# Reshaping a nanobody against the Arabidopsis protein At3g15140

The target is At3g15140, an uncharacterized exonuclease domain-containing protein from Arabidopsis thaliana. The binder is a 124-residue nanobody.

Target sequence: MASAFSAFRVSLSRISPFRDTRFSYPATLALAHTKRIMCNSSHSVSPSPSPSDFSSSSSSSSSSPSTFSLMETSENARWRPMCLYYTHGKCTKMDDPAHLEIFNHDCSKELRVAAADLERKKSQEFNFFLVIDLEGKVEILEFPILIVDAKTMEVVDLFHRFVRPTKMSEQAINKYIEGKYGELGVDRVWHDTAIPFKQVVEEFEVWLAEHDLWDKDTDWGLNDAAFVTCGNWDIKTKIPEQCVVSNINLPPYFMEWINLKDVYLNFYGREARGMVSMMRQCGIKLMGSHHLGIDDTKNITRVVQRMLSEGAVLKLTARRSKSNMRNVEFLFKNRIK

Starting nanobody: QVQLVESGGGLVQAGGSLRLSCAASGFTFSDYTMAWFRRAPGKEREFVAAISHSGGETFYTDSVKGRFTISRDHAKNTVSLQMNSLRPEDTAVYYCAAEWEDKFQGQAAEFEYWGQGTRVTVSA

The target site spans helices and loops. It includes acidic D133, E135, D234 and D296, basic K137, K180 and R273, aromatic W233 and H291, and hydrophobic M275, V276 and L286. Numbering runs sequentially along each chain, not by an antibody scheme.

All structures and binding outcomes here are predictions, untested by experiment. Each mutant is built on the best design so far and compared with it.

## A108W

Problem: The backbone of A108, in the binder's CDR3 loop, hydrogen-bonds to target R273. Would A108W be preferred over the starting design?

Solution: No, the starting design is predicted to bind far better and stays. The mutant has no reliable pose, so contacts cannot explain the loss, though tryptophan may simply be too bulky here.

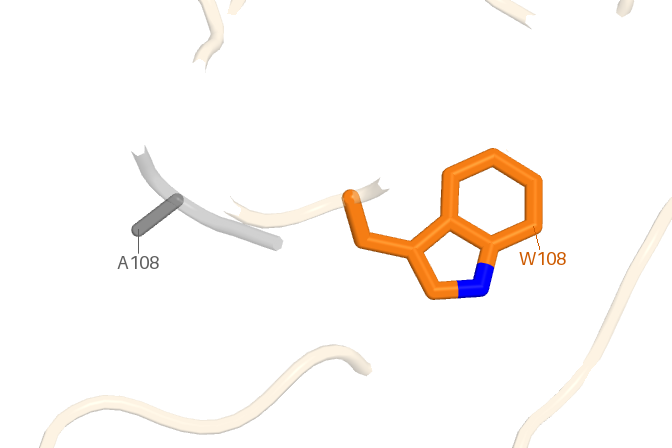
A108W, with the old binder laid onto the new pose; close-ups show old side chains in gray, new ones in orange and any target residues in blue. Only one of the repeated predictions is pictured each time, with dashes for its possible hydrogen bonds; a bond that most other predictions lack is treated as absent in the text.

## Q105T

Problem: Q105 in CDR3 rests against target W233. What's the verdict on Q105T?

Solution: Favourable: predicted binding improves greatly, and Q105T is carried forward. Threonine keeps the W233 contact, while binder E110 gains a hydrogen bond to that residue's backbone. The shorter side chain may let the loop settle closer.

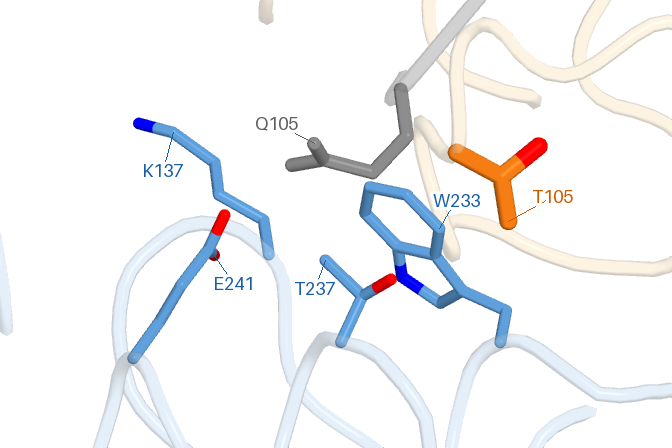
Q105T with target K137, W233, T237 and E241.

## D31S

Problem: D31 in CDR1 touches and hydrogen-bonds to target H290. What consequence does D31S have for binding?

Solution: Predicted binding becomes far weaker, so D31 stays. The mutant cannot be placed with confidence. Serine is perhaps too short to replace aspartate as a hydrogen-bond partner.

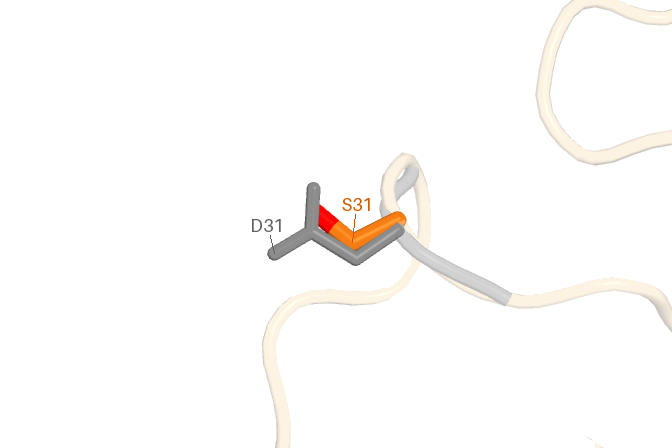
D31S, with the old binder superimposed on the new pose.

## H53Y and G56Q

Problem: In CDR2, H53 lies against target H291, and G56 grazes target K175. Do H53Y and G56Q together damage binding?

Solution: They don't; modelled binding is about the same, and neither is kept. Y53 retains the H291 contact and hydrogen-bonds to it and to the target's G179 backbone, which Q56 only brushes. Extra hydrogen bonds need not help, possibly because they replace bonds to water.

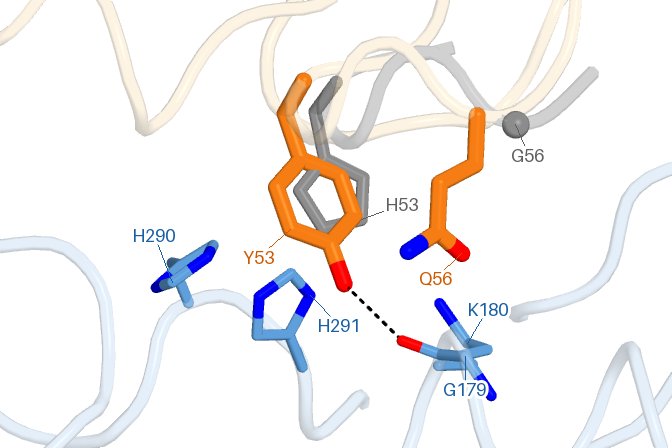
H53Y and G56Q with target G179, K180, H290 and H291.

## F59W and T105M

Problem: F59 in CDR2 just reaches target K137, while binder T105 sits on target W233. Would a mutant with F59W and T105M be preferred?

Solution: No, the best design so far is predicted to bind far better and stays. W59 now presses against K137, but M105 makes little contact with W233, and binder E57 stops packing against K137. Looser contact at W233 is a plausible cause, though neither substitution is tested alone.

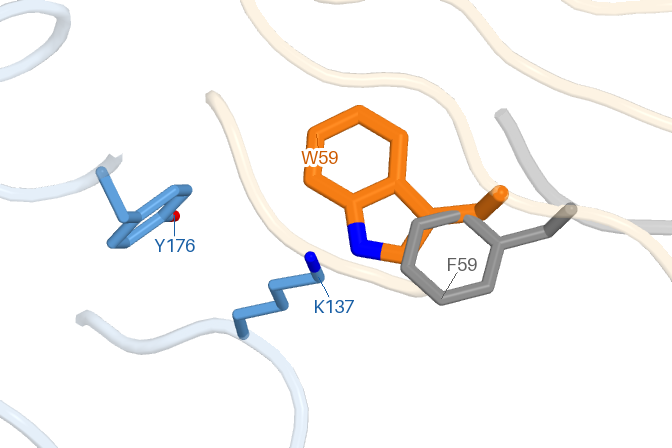
F59W with target K137 and Y176.

## D31N and H53K

Problem: Binder D31 hydrogen-bonds to target H290, and binder H53 contacts the adjacent H291. What's the verdict on D31N with H53K?

Solution: Neutral. Predicted binding is essentially unchanged, and the pair is dropped. N31 hydrogen-bonds to H291, while K53 sits near the like charge of target K180. Asparagine may preserve aspartate's polar role, but new contacts with target S11, L12 and R14 complicate that reading.

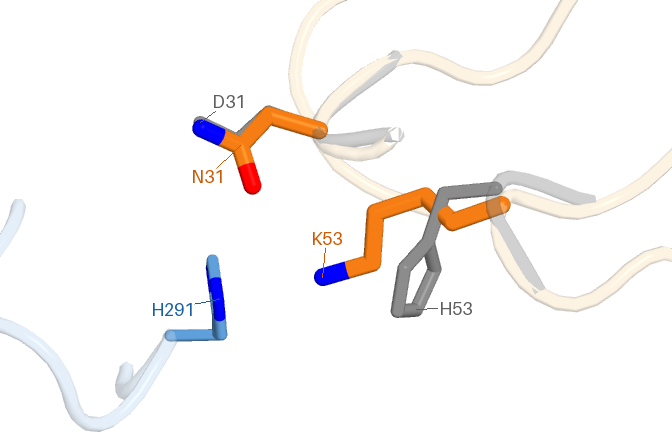
D31N and H53K with target H291, the old binder laid onto the new pose.

## H53R and E101Q

Problem: Binder H53 and E101 both touch target H291. E101, in CDR3, also forms a salt bridge with target K180 and lies near target E135 and D296. What do H53R and E101Q do to binding?

Solution: Predicted binding becomes stronger, and both are carried forward. Both new residues still touch H291; Q101 hydrogen-bonds to D296, while R53 lies near positively charged K180. Replacing acid-to-acid repulsion with a hydrogen bond is a likely benefit, although the credit belongs to the pair.

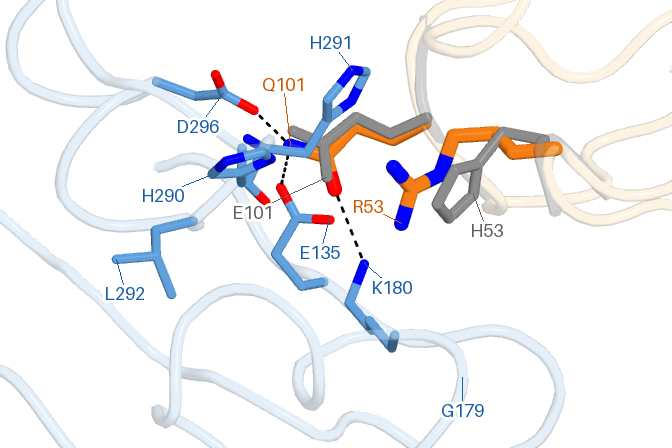
H53R and E101Q with target E135, K180, H291, D296 and their neighbours.

## D31A

Problem: Binder D31 now leans on target H291, hydrogen-bonding through both side chain and backbone. Does D31A damage binding?

Solution: It does; predicted binding suffers badly, and D31 stays. Alanine keeps only the backbone bond. Together with the serine and asparagine mutants, this suggests that the position needs a polar group with aspartate's reach.

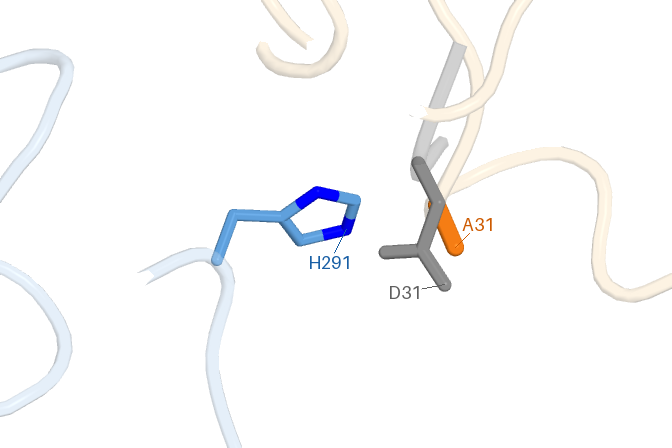
D31A with target H291.

## Q107M, A109Q and E112L

Problem: In CDR3, Q107 skims target W233, and A109 touches target I336 and K337 while its backbone bonds to target K261. Binder E112 hydrogen-bonds to target S277 and the V276 backbone. Would Q107M, A109Q and E112L together be preferred?

Solution: No, the best design so far is expected to bind far better and is retained. No dependable pose emerges. Leucine cannot make glutamate's side-chain hydrogen bonds, which may matter, but any of the three could contribute.

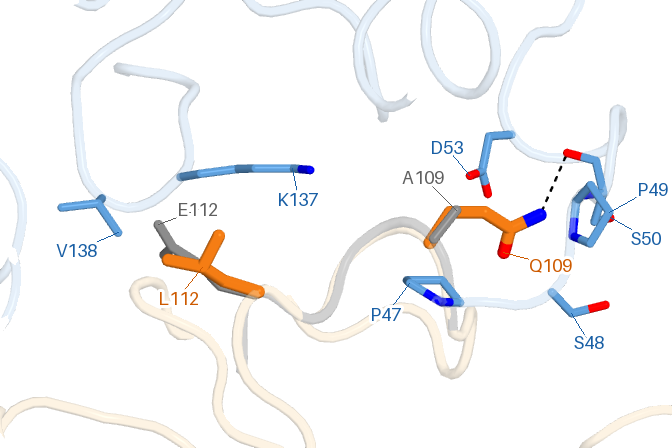
A109Q and E112L, the old binder laid onto the new pose, with target residues including P47, S48, D53 and K137.

## K103H and F111E

Problem: K103 in CDR3 forms salt bridges with target D133 and D234 and bonds to the target's L134 backbone. Binder F111 holds target R273 through its own backbone. What's the verdict on K103H with F111E?

Solution: Unfavourable, with far weaker predicted binding, so neither is kept. E111 preserves the backbone bond, but H103 trades the acids for target K137 and W233. Histidine, shorter and mostly neutral, probably cannot stand in for lysine, though F111E may share the blame.

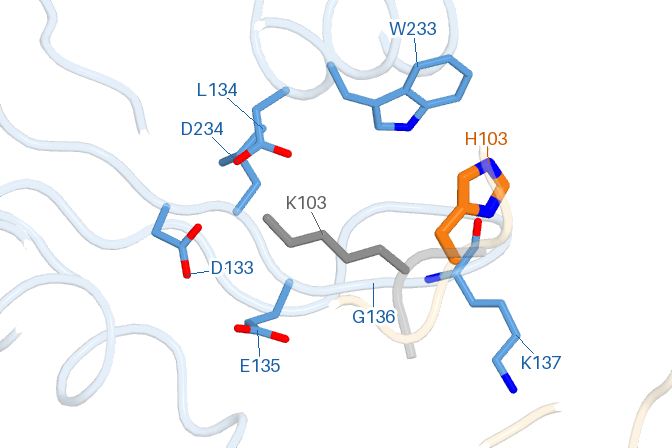
K103H with target D133, L134, K137, W233, D234 and their neighbours.

## Q107E, A108P and A109S

Problem: Binder Q107 scarcely meets target W233, while the backbones of binder A108 and A109 bond to target R273 and K261, respectively. What consequence do Q107E, A108P and A109S have?

Solution: Modelled binding becomes stronger, and all three are carried forward. E107 settles against W233, both backbone bonds survive, and framework residue W114 gains contact with R273, although binder E110 loses a salt bridge to K261. Proline may stiffen the loop in a useful shape, but its effect is not isolated.

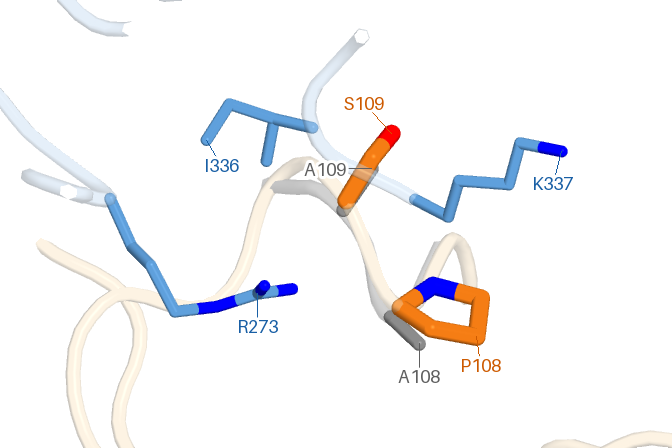
A108P and A109S with target R273, I336 and K337.

## W100M and E107Q

Problem: W100 in CDR3 nestles among target M275, V276, L286 and H291 and hydrogen-bonds to target D296. Binder E107 lies on target W233. Do W100M and E107Q damage binding?

Solution: They do; predicted binding falls sharply, and both are discarded. Q107 still touches W233, but M100 reaches only target V276 and H290. Losing tryptophan's broad ring and hydrogen-bond donor seems the likelier cause, though E107Q cannot be cleared.

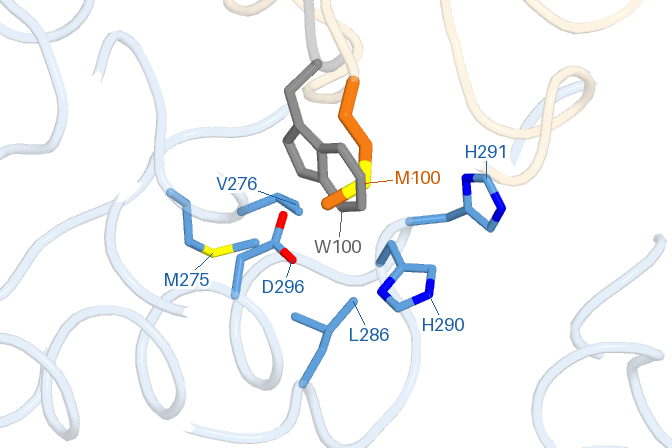
W100M with target M275, V276, L286, H290, H291 and D296.

## T105E, E107Q and P108A

Problem: Binder T105 and E107 both contact target W233, and the backbone of binder P108 bonds to target R273. Would a mutant with T105E, E107Q and P108A be preferred?

Solution: No, the best design so far is predicted to bind far better and stays. E105 touches target W233 and T237 but approaches the target's acidic E241. Q107 has no steady partner, while A108 keeps the backbone bond. Charge repulsion and a looser loop may both contribute.

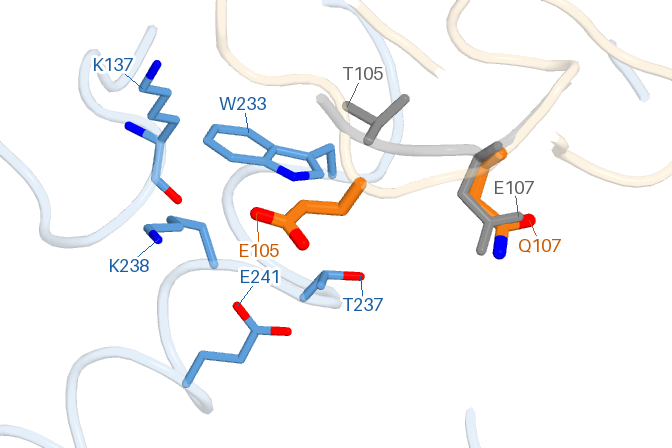
T105E and E107Q with target K137, W233, T237, K238 and E241.

## T105M and P108W

Problem: Binder T105 rests on target W233, and binder P108 makes a backbone bond to target R273. What's the verdict on T105M with P108W?

Solution: Unfavourable, with much weaker predicted binding, and neither is kept. There is no trustworthy pose to interpret, but excess bulk would fit the earlier mutants carrying M105 or W108.

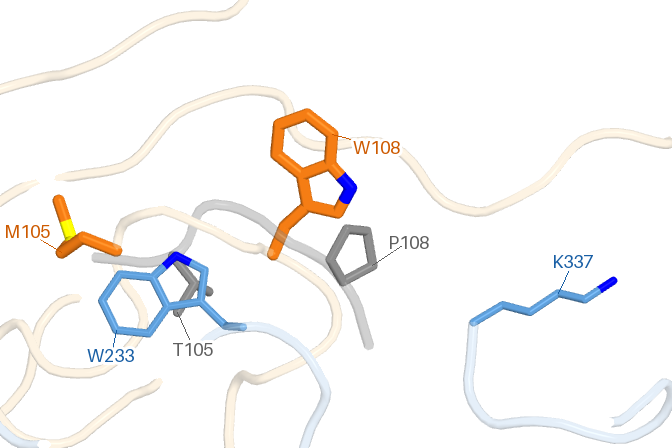
T105M and P108W with target W233 and K337.

## The design with H53R, E101Q, Q105T, Q107E, A108P and A109S

The best design overall carries these six substitutions. Its modelled interface is confident, and it is predicted to bind far better than the start.

Final nanobody: QVQLVESGGGLVQAGGSLRLSCAASGFTFSDYTMAWFRRAPGKEREFVAAISRSGGETFYTDSVKGRFTISRDHAKNTVSLQMNSLRPEDTAVYYCAAEWQDKFTGEPSEFEYWGQGTRVTVSA

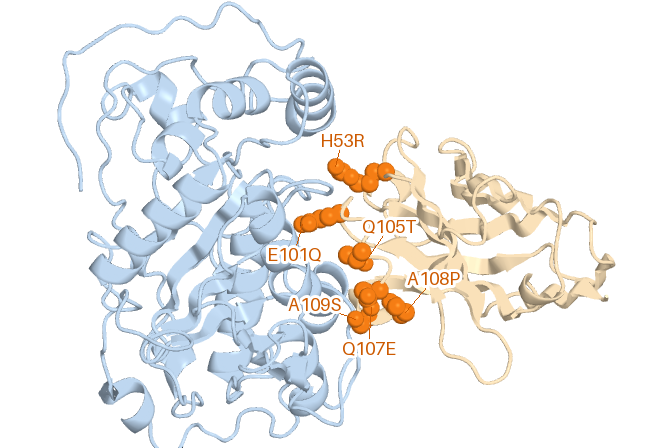
The final complex, with the target pale blue, the binder pale orange and side chains that differ from the start as orange spheres.

## What this target wants from a binder

The predictions favour an interface carried mainly by CDR3. Binder position 100 suits a large aromatic residue against target M275, V276 and L286. The target's acidic cluster pairs well with neutral glutamine at 101 and positively charged lysine at 103. Against target W233, compact threonine is favoured at 105, followed in the loop by the combination of E107, P108 and S109.

Polar contacts complete the modelled interface. Binder E112 accepts hydrogen bonds from target V276 and S277, and an aspartate-sized polar side chain at binder position 31 engages target H291. Binder position 53 appears more tolerant.

The predictions argue against alanine or serine at 31, longer side chains at 105 and tryptophan at 108. They also discourage giving up the binder's W100 ring, K103 charge or E112 hydrogen bonds, or placing an acid at 101, although that evidence comes from combined substitutions.